A lysine on a loop of the target, a PIN domain-containing protein from the TACK group, was the most distinctive residue of the binding site: four residues of the starting 76-residue minibinder met it. The rest of the site was largely helical, with hydrophobic side chains bordered by charged ones.

Target sequence: MPKITFIDSNVFIYVMLKDPSYGHVALDILTRFERGEEVGIISTLVLSQVFAHLARKKKWSAMDKFFEYIEGIPIRVIETTLKDFRRAKELKKKLNLPWRLWDDLIIVSQMERLNIKKIYSNDVDFDAISDVERVFR

Starting binder: DASDLEEEIERLMRQLYKKADAKMYKLLKKMYKRFQKKIRKAKKKGKGKKAKEKIEELLRDFLSKLKLMMRLMFDQ

Folding the sequences together gives this model.
């Protein structure tokens, strides 16, 4: 049974912007989903983070390519719900974490309700959140 | 077949190098160097079925990465 893994926005961003330091790792990660070696999941929050970043960089062609990529790949996209926000607030209080981790906490609440422990991300802030295994390789 | 995969990789590499900007070229060189190292390691394990299967897996993996680069990194 293939592993089910959540994917953070920075993985897509490194590829779309050709990051010289991390682009090759991000390509390795996305290739695993392309080849069917793993099942990838993201939420609409992650999609919005990627599009917002590309828009701030005025990378219009990259935005179009990302739309096409997401529609044509076997990565599952789930909705972001108000329940996710409520659970993130509970986690923030329980773990005594700062507001700057807010998006990370929403992602963790989504992972929790899907029973997913592993996330591909270069964001070390996930290491402060228990029950999450962060991998960037 | 390994020779078919190698031919396709060579074709895509030529296309990528021809059109790559500086960022793309740097990534492509890094990835190719790592790929060649993996291939050399697999060949050192002998010429048996297991080594041939590993080499073919590495070729398919690298080809998939090149195709992703073609789809995602070029303005075409």

All structures and outcomes described here were computed, and none was checked by experiment. Each variant was compared with the parent sequence, the best design up to that point. Edits always refer to the binder.

## Variant 1

In S64→V + Q76→D, the helix 3 serine had rested against target R35, while the terminal glutamine had only grazed target K65. The predicted effect was positive, and both edits entered the parent sequence. D76 remained peripheral, but V64 packed against target T31, E34 and R35, suggesting that a small branched side chain suited the nonpolar parts of these residues.

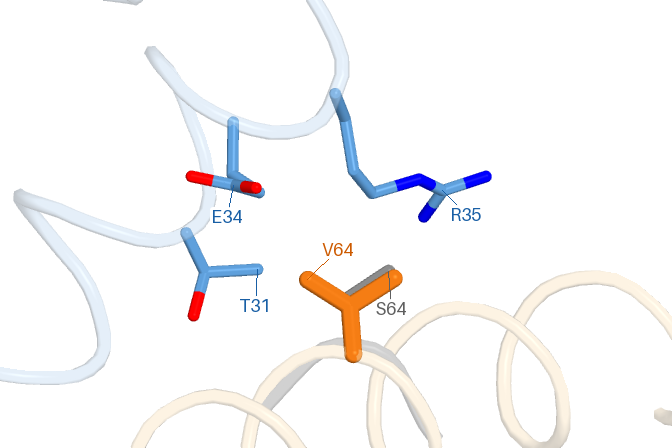
S64→V beside target T31, E34 and R35, with the old side chain gray, the new one orange and target residues blue. Only one of the repeated predictions is pictured each time, with dashes for its possible hydrogen bonds; the text goes by what most predictions agree on, which may be fewer bonds.

## Variant 2

K23→E + K30→A replaced two helix 2 lysines. K23 had packed against the loop lysine, target K18; K30 had lain on target H24 and hydrogen-bonded to the backbone of target P20. The variant was far inferior by the score. Neither replacement kept a steady contact, which probably loosened the hold on this loop.

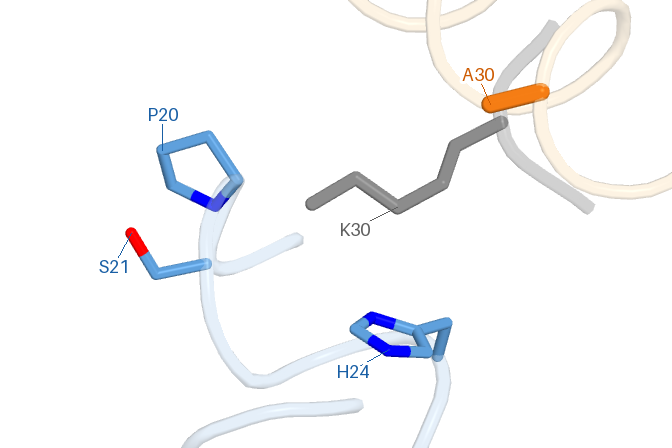
K30→A with target P20, S21 and H24.

## Variant 3

K38→R + D61→S changed a helix 2 lysine without steady contacts and a helix 3 aspartate that formed a salt bridge with target R35 but lay near acidic target E37. The predicted effect was neutral, so the parent sequence stayed. R38 found no partner, and S61 packed on target R35. Losing both an attraction and a repulsion may have balanced out.

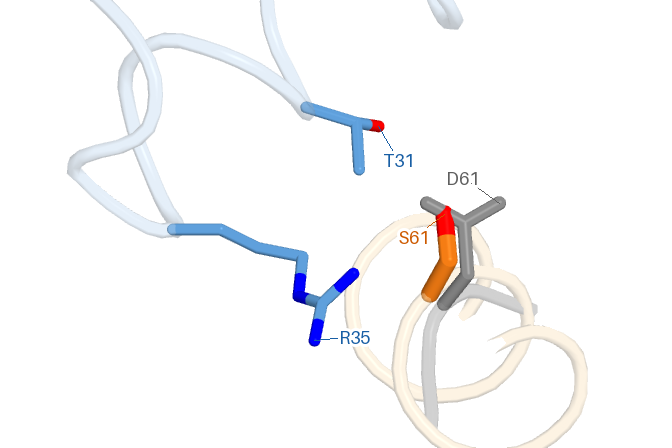
D61→S with target T31 and R35.

## Variant 4

K30→A + K65→T removed the lysine bonded to target P20 and a helix 3 lysine that packed on target T31 and paired with target D28. Binding was predicted to weaken greatly. The binder could not be placed with confidence, leaving no contacts to interpret.

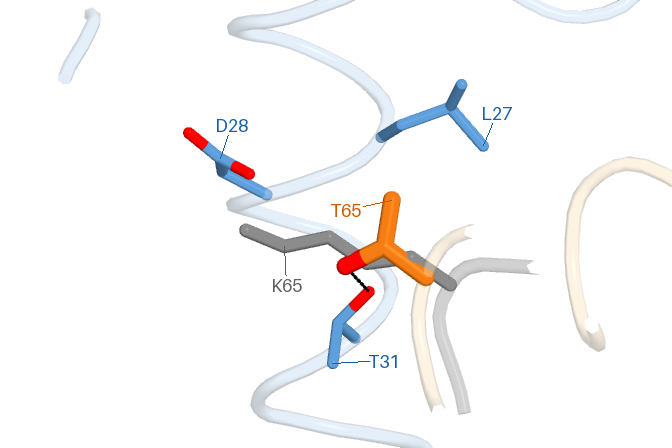
K65→T with target L27, D28 and T31.

## Variant 5

V64→K + M69→F altered the valine against target T31, E34 and R35 and a helix 3 methionine on target L27. The predicted effect was strongly negative. F69 still met target L27, but K64 touched only target R35, and binder D21 lost its salt bridge to target K18. Lysine may have fitted less snugly than valine, though either edit could have been responsible.

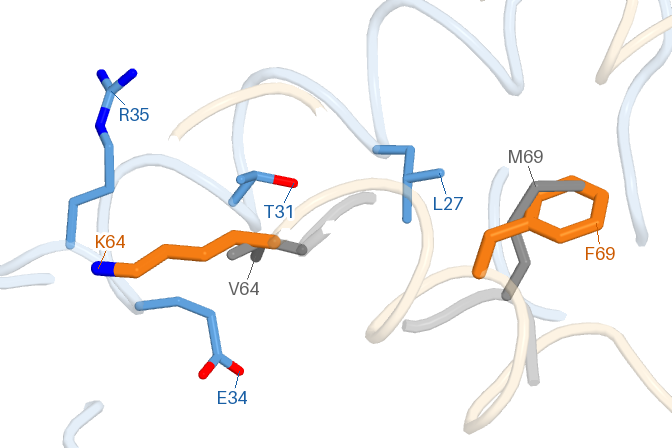
V64→K + M69→F with target L27, T31, E34 and R35.

## Variant 6

K30→A + M73→W paired loss of the lysine at target P20 and H24 with enlargement of a loop methionine that touched target V15, K18 and L27. By the score, the result was inferior. A30 made no steady contact; W73 hydrogen-bonded to the backbone of target V15, while binder L72 lost that residue. All three variants containing K30→A had fallen behind, suggesting that the lysine mattered, although it was never changed alone.

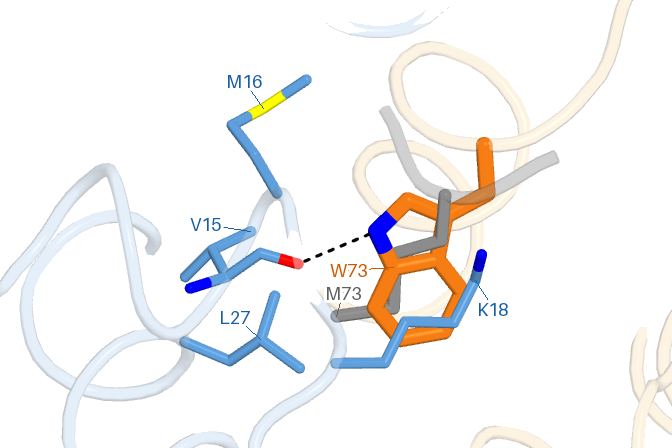
M73→W with target V15, M16, K18 and L27.

## Variant 7

D61→N + D76→F removed two aspartates, one between target R35 and E37, the other brushing target K65. Predicted binding was essentially unchanged, and the edits were not kept. N61 packed on target R35, whose salt bridge passed to binder E57, and F76 found no steady partner. Neither aspartate appeared essential.

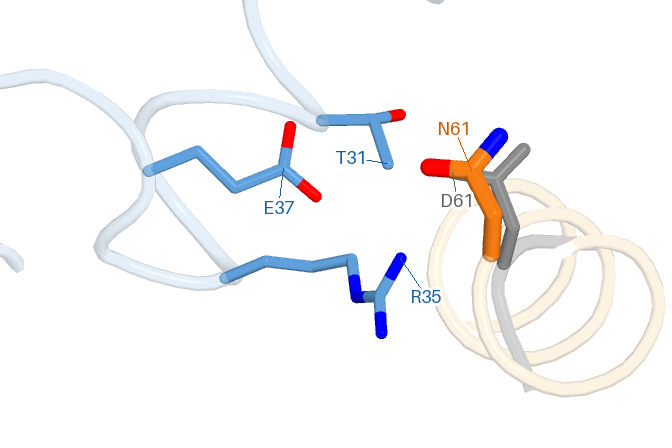
D61→N with target T31, R35 and E37.

## Variant 8

L27→K + E57→D changed a helix 2 leucine lying on target G23 and H24 and a helix 3 glutamate that scarcely reached target R35. This proved far inferior by the score. D57 paired with target R35 but lay near target E37, while K27 merely grazed target P20. Binder D21, K23 and K30 all lost interactions with the target loop, perhaps because a charge in place of close hydrophobic packing dislodged helix 2.

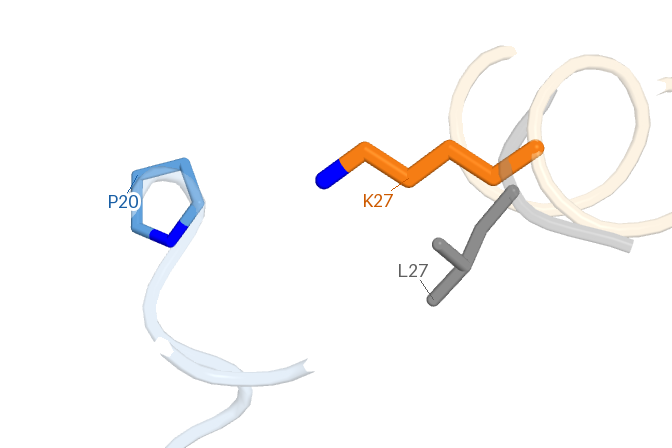
L27→K near target P20, with the old binder laid onto the new pose.

## Variant 9

D61→S + F74→L replaced the aspartate paired with target R35 and a loop phenylalanine whose backbone hydrogen-bonded to target K65. The pair was predicted to strengthen binding and was carried forward. S61 packed on target R35, binder E57 took over the salt bridge, and L74 kept the backbone bond. Since D61→S had been neutral alongside K38→R, the leucine may have contributed, but its contacts did not show how.

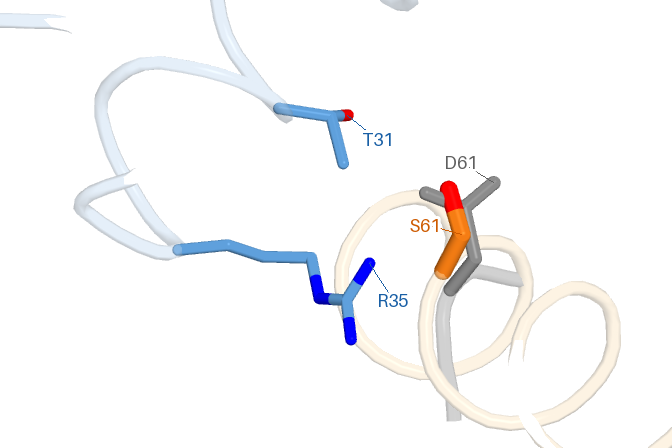
D61→S beside target T31 and R35.

## Variant 10

In E57→M + D75→E, the glutamate had paired with target R35 near target E37, and the loop aspartate had lightly touched target S61 and K65. The predicted effect was negative. M57 barely reached target R35, whereas E75 formed a salt bridge with target K18. The new bridge possibly failed to compensate for the lost one.

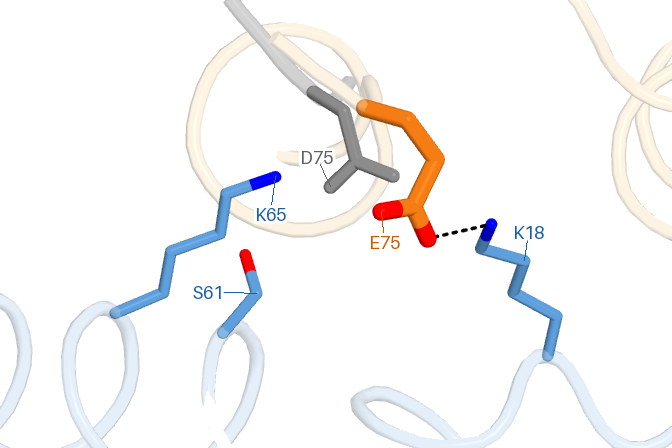
D75→E with target K18, S61 and K65.

## Variant 11

K65→T + M73→W changed the lysine now on target L27 and D28 and the methionine on target V15, K18 and L27. A large weakening of binding was predicted. T65 hydrogen-bonded to target T31, and W73 kept the methionine's partners, but binder L68 lost target T31 and binder L72 lost target V15. The latter loss had also occurred in variant 6, suggesting that tryptophan crowded its neighbor.

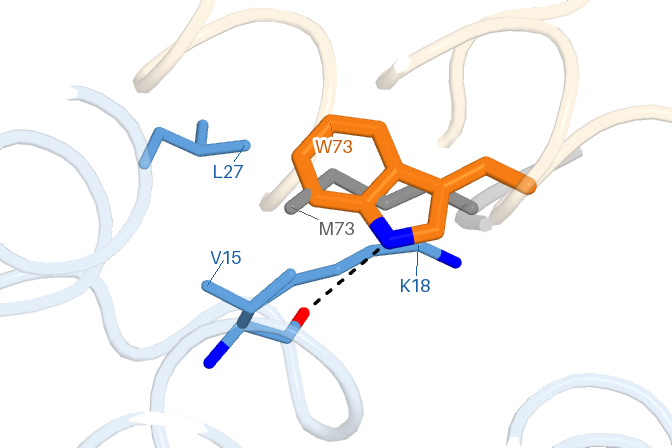
M73→W with target V15, K18 and L27.

## Variant 12

K65→R + L68→M edited the lysine paired with target D28 and a helix 3 leucine packed against target L30, T31 and E34. Despite the conservative chemistry, the predicted effect was strongly negative. R65 kept the salt bridge, and M68 additionally reached target L27 and Y69, while binder M73 lost target L27. These contacts did not readily explain so large a decline.

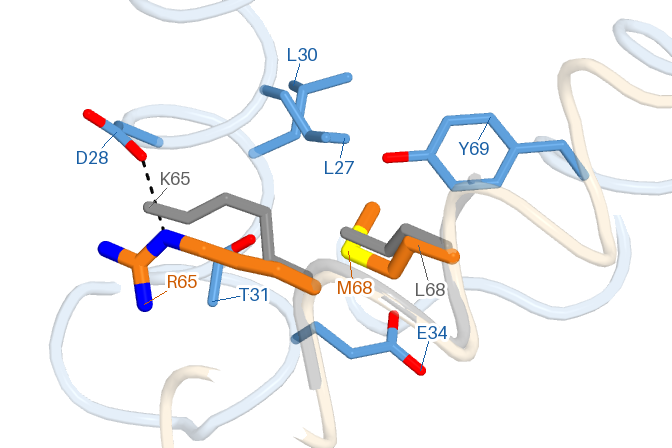
K65→R + L68→M with target L27, D28, L30, T31, E34 and Y69.

## Variant 13

K65→T + D75→W replaced the lysine on target L27 and D28 and the aspartate that skimmed target S61 and K65. Superior by the score, this variant became the parent sequence. T65 hydrogen-bonded to target T31, and binder R34 took over the salt bridge to target D28. W75 packed against target M16, L17, K18, K59, S61 and A62 and hydrogen-bonded to the backbone of target M16.

Variant 11 had shared both the parent sequence and K65→T, so the tryptophan's placement distinguished the two. At position 75, its broad ring probably covered surface that had been left largely unused.

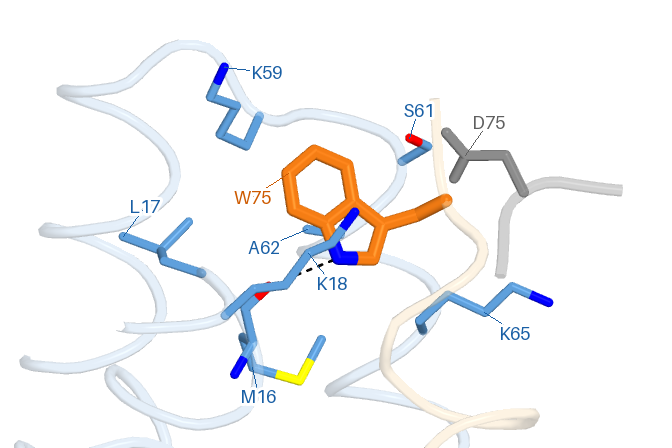
D75→W with target M16, L17, K18, K59, S61, A62 and K65.

## Variant 14

L27→M + R34→H altered two helix 2 residues: the leucine on target G23, H24 and L27, and the arginine that lay on target H24 and paired with target D28. Binding was predicted to weaken sharply. M27 exchanged target L27 for target K18, and H34 made no steady contact. Shorter and mostly uncharged, histidine was probably a poor substitute in the salt bridge, though the methionine may have shared the blame.

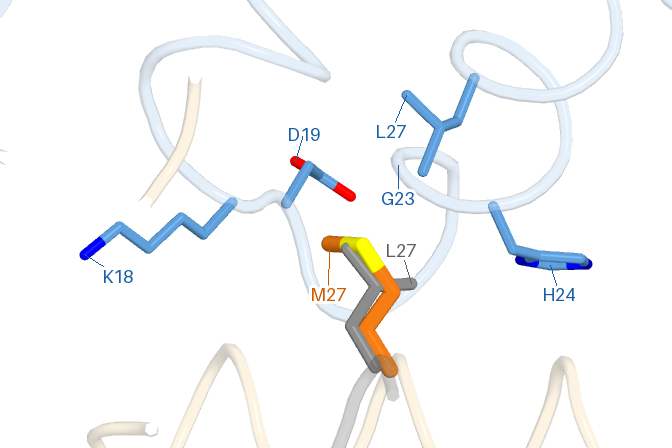
L27→M with target K18, D19, G23, H24 and L27.

## Variant 15

S61→V + L72→I changed the serine on target R35 and a helix 3 leucine against target V15, M16 and Y69. The score placed this variant as far inferior. Both replacements kept their partners, but binder V64 lost target E34 and binder L68 lost target T31. Two more side chains branching close to the backbone may have strained the helix; the contacts alone did not settle this.

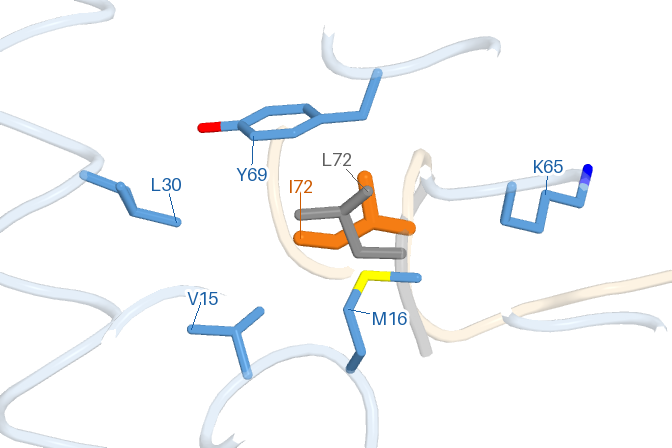
L72→I with target V15, M16, L30, K65 and Y69.

## Variant 16

D21→E + R71→W edited two salt-bridging residues, the loop aspartate at target K18 and the helix 3 arginine at target E34. The predicted effect was negative and large. The binder adopted a different pose, with E21 lacking steady contacts and W71 lying against target M16, K18, S61, A62 and K65. The new tryptophan may have competed for the surface that binder W75 had occupied.

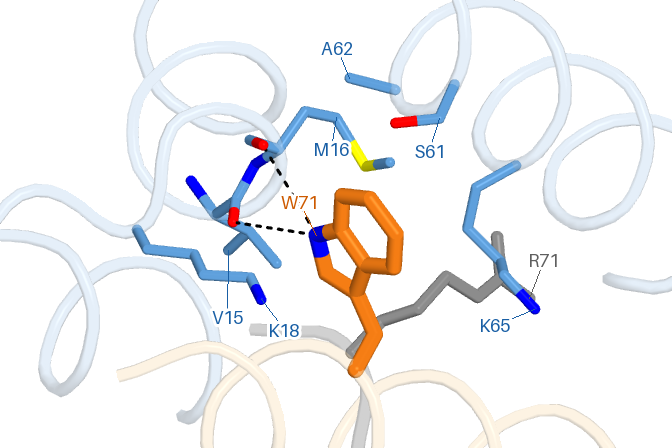
R71→W with target V15, M16, K18, S61, A62 and K65, the old binder laid onto the new pose.

## The resulting interface

Variant 13 was the best design, carrying D61→S + S64→V + K65→T + F74→L + D75→W + Q76→D. It was far superior to the start by the score, and its interface was predicted with confidence.

Final binder: DASDLEEEIERLMRQLYKKADAKMYKLLKKMYKRFQKKIRKAKKKGKGKKAKEKIEELLRSFLVTLKLMMRLMLWD

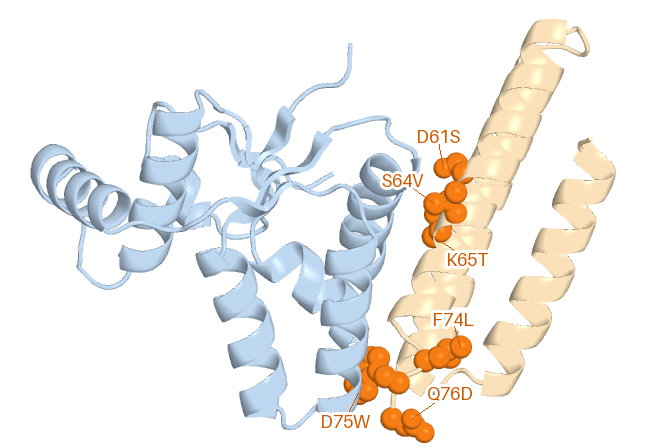
The whole final complex, with the target pale blue, the binder pale orange and side chains that differ from the start as orange spheres.

The predictions favored a hydrophobic center, with binder L27, M31, M69 and M73 around target L27, binder L68 on target L30, and binder L72 against target V15, M16 and Y69. They also favored a compact valine at binder position 64 and a large aromatic at 75, beside target M16 to K18. At the rim, binder D21, R34 and R71 supplied opposite charges for target K18, D28 and E34, while binder K23 and K30 held the target loop. Small polar side chains served at binder positions 61 and 65.

Because edits came in pairs, individual preferences remained inferences. The predictions argued against shortening binder K30, putting lysine at 27 or 64, placing tryptophan at 71 or 73, and assuming that similar side chains could replace the leucines at 27, 68 and 72.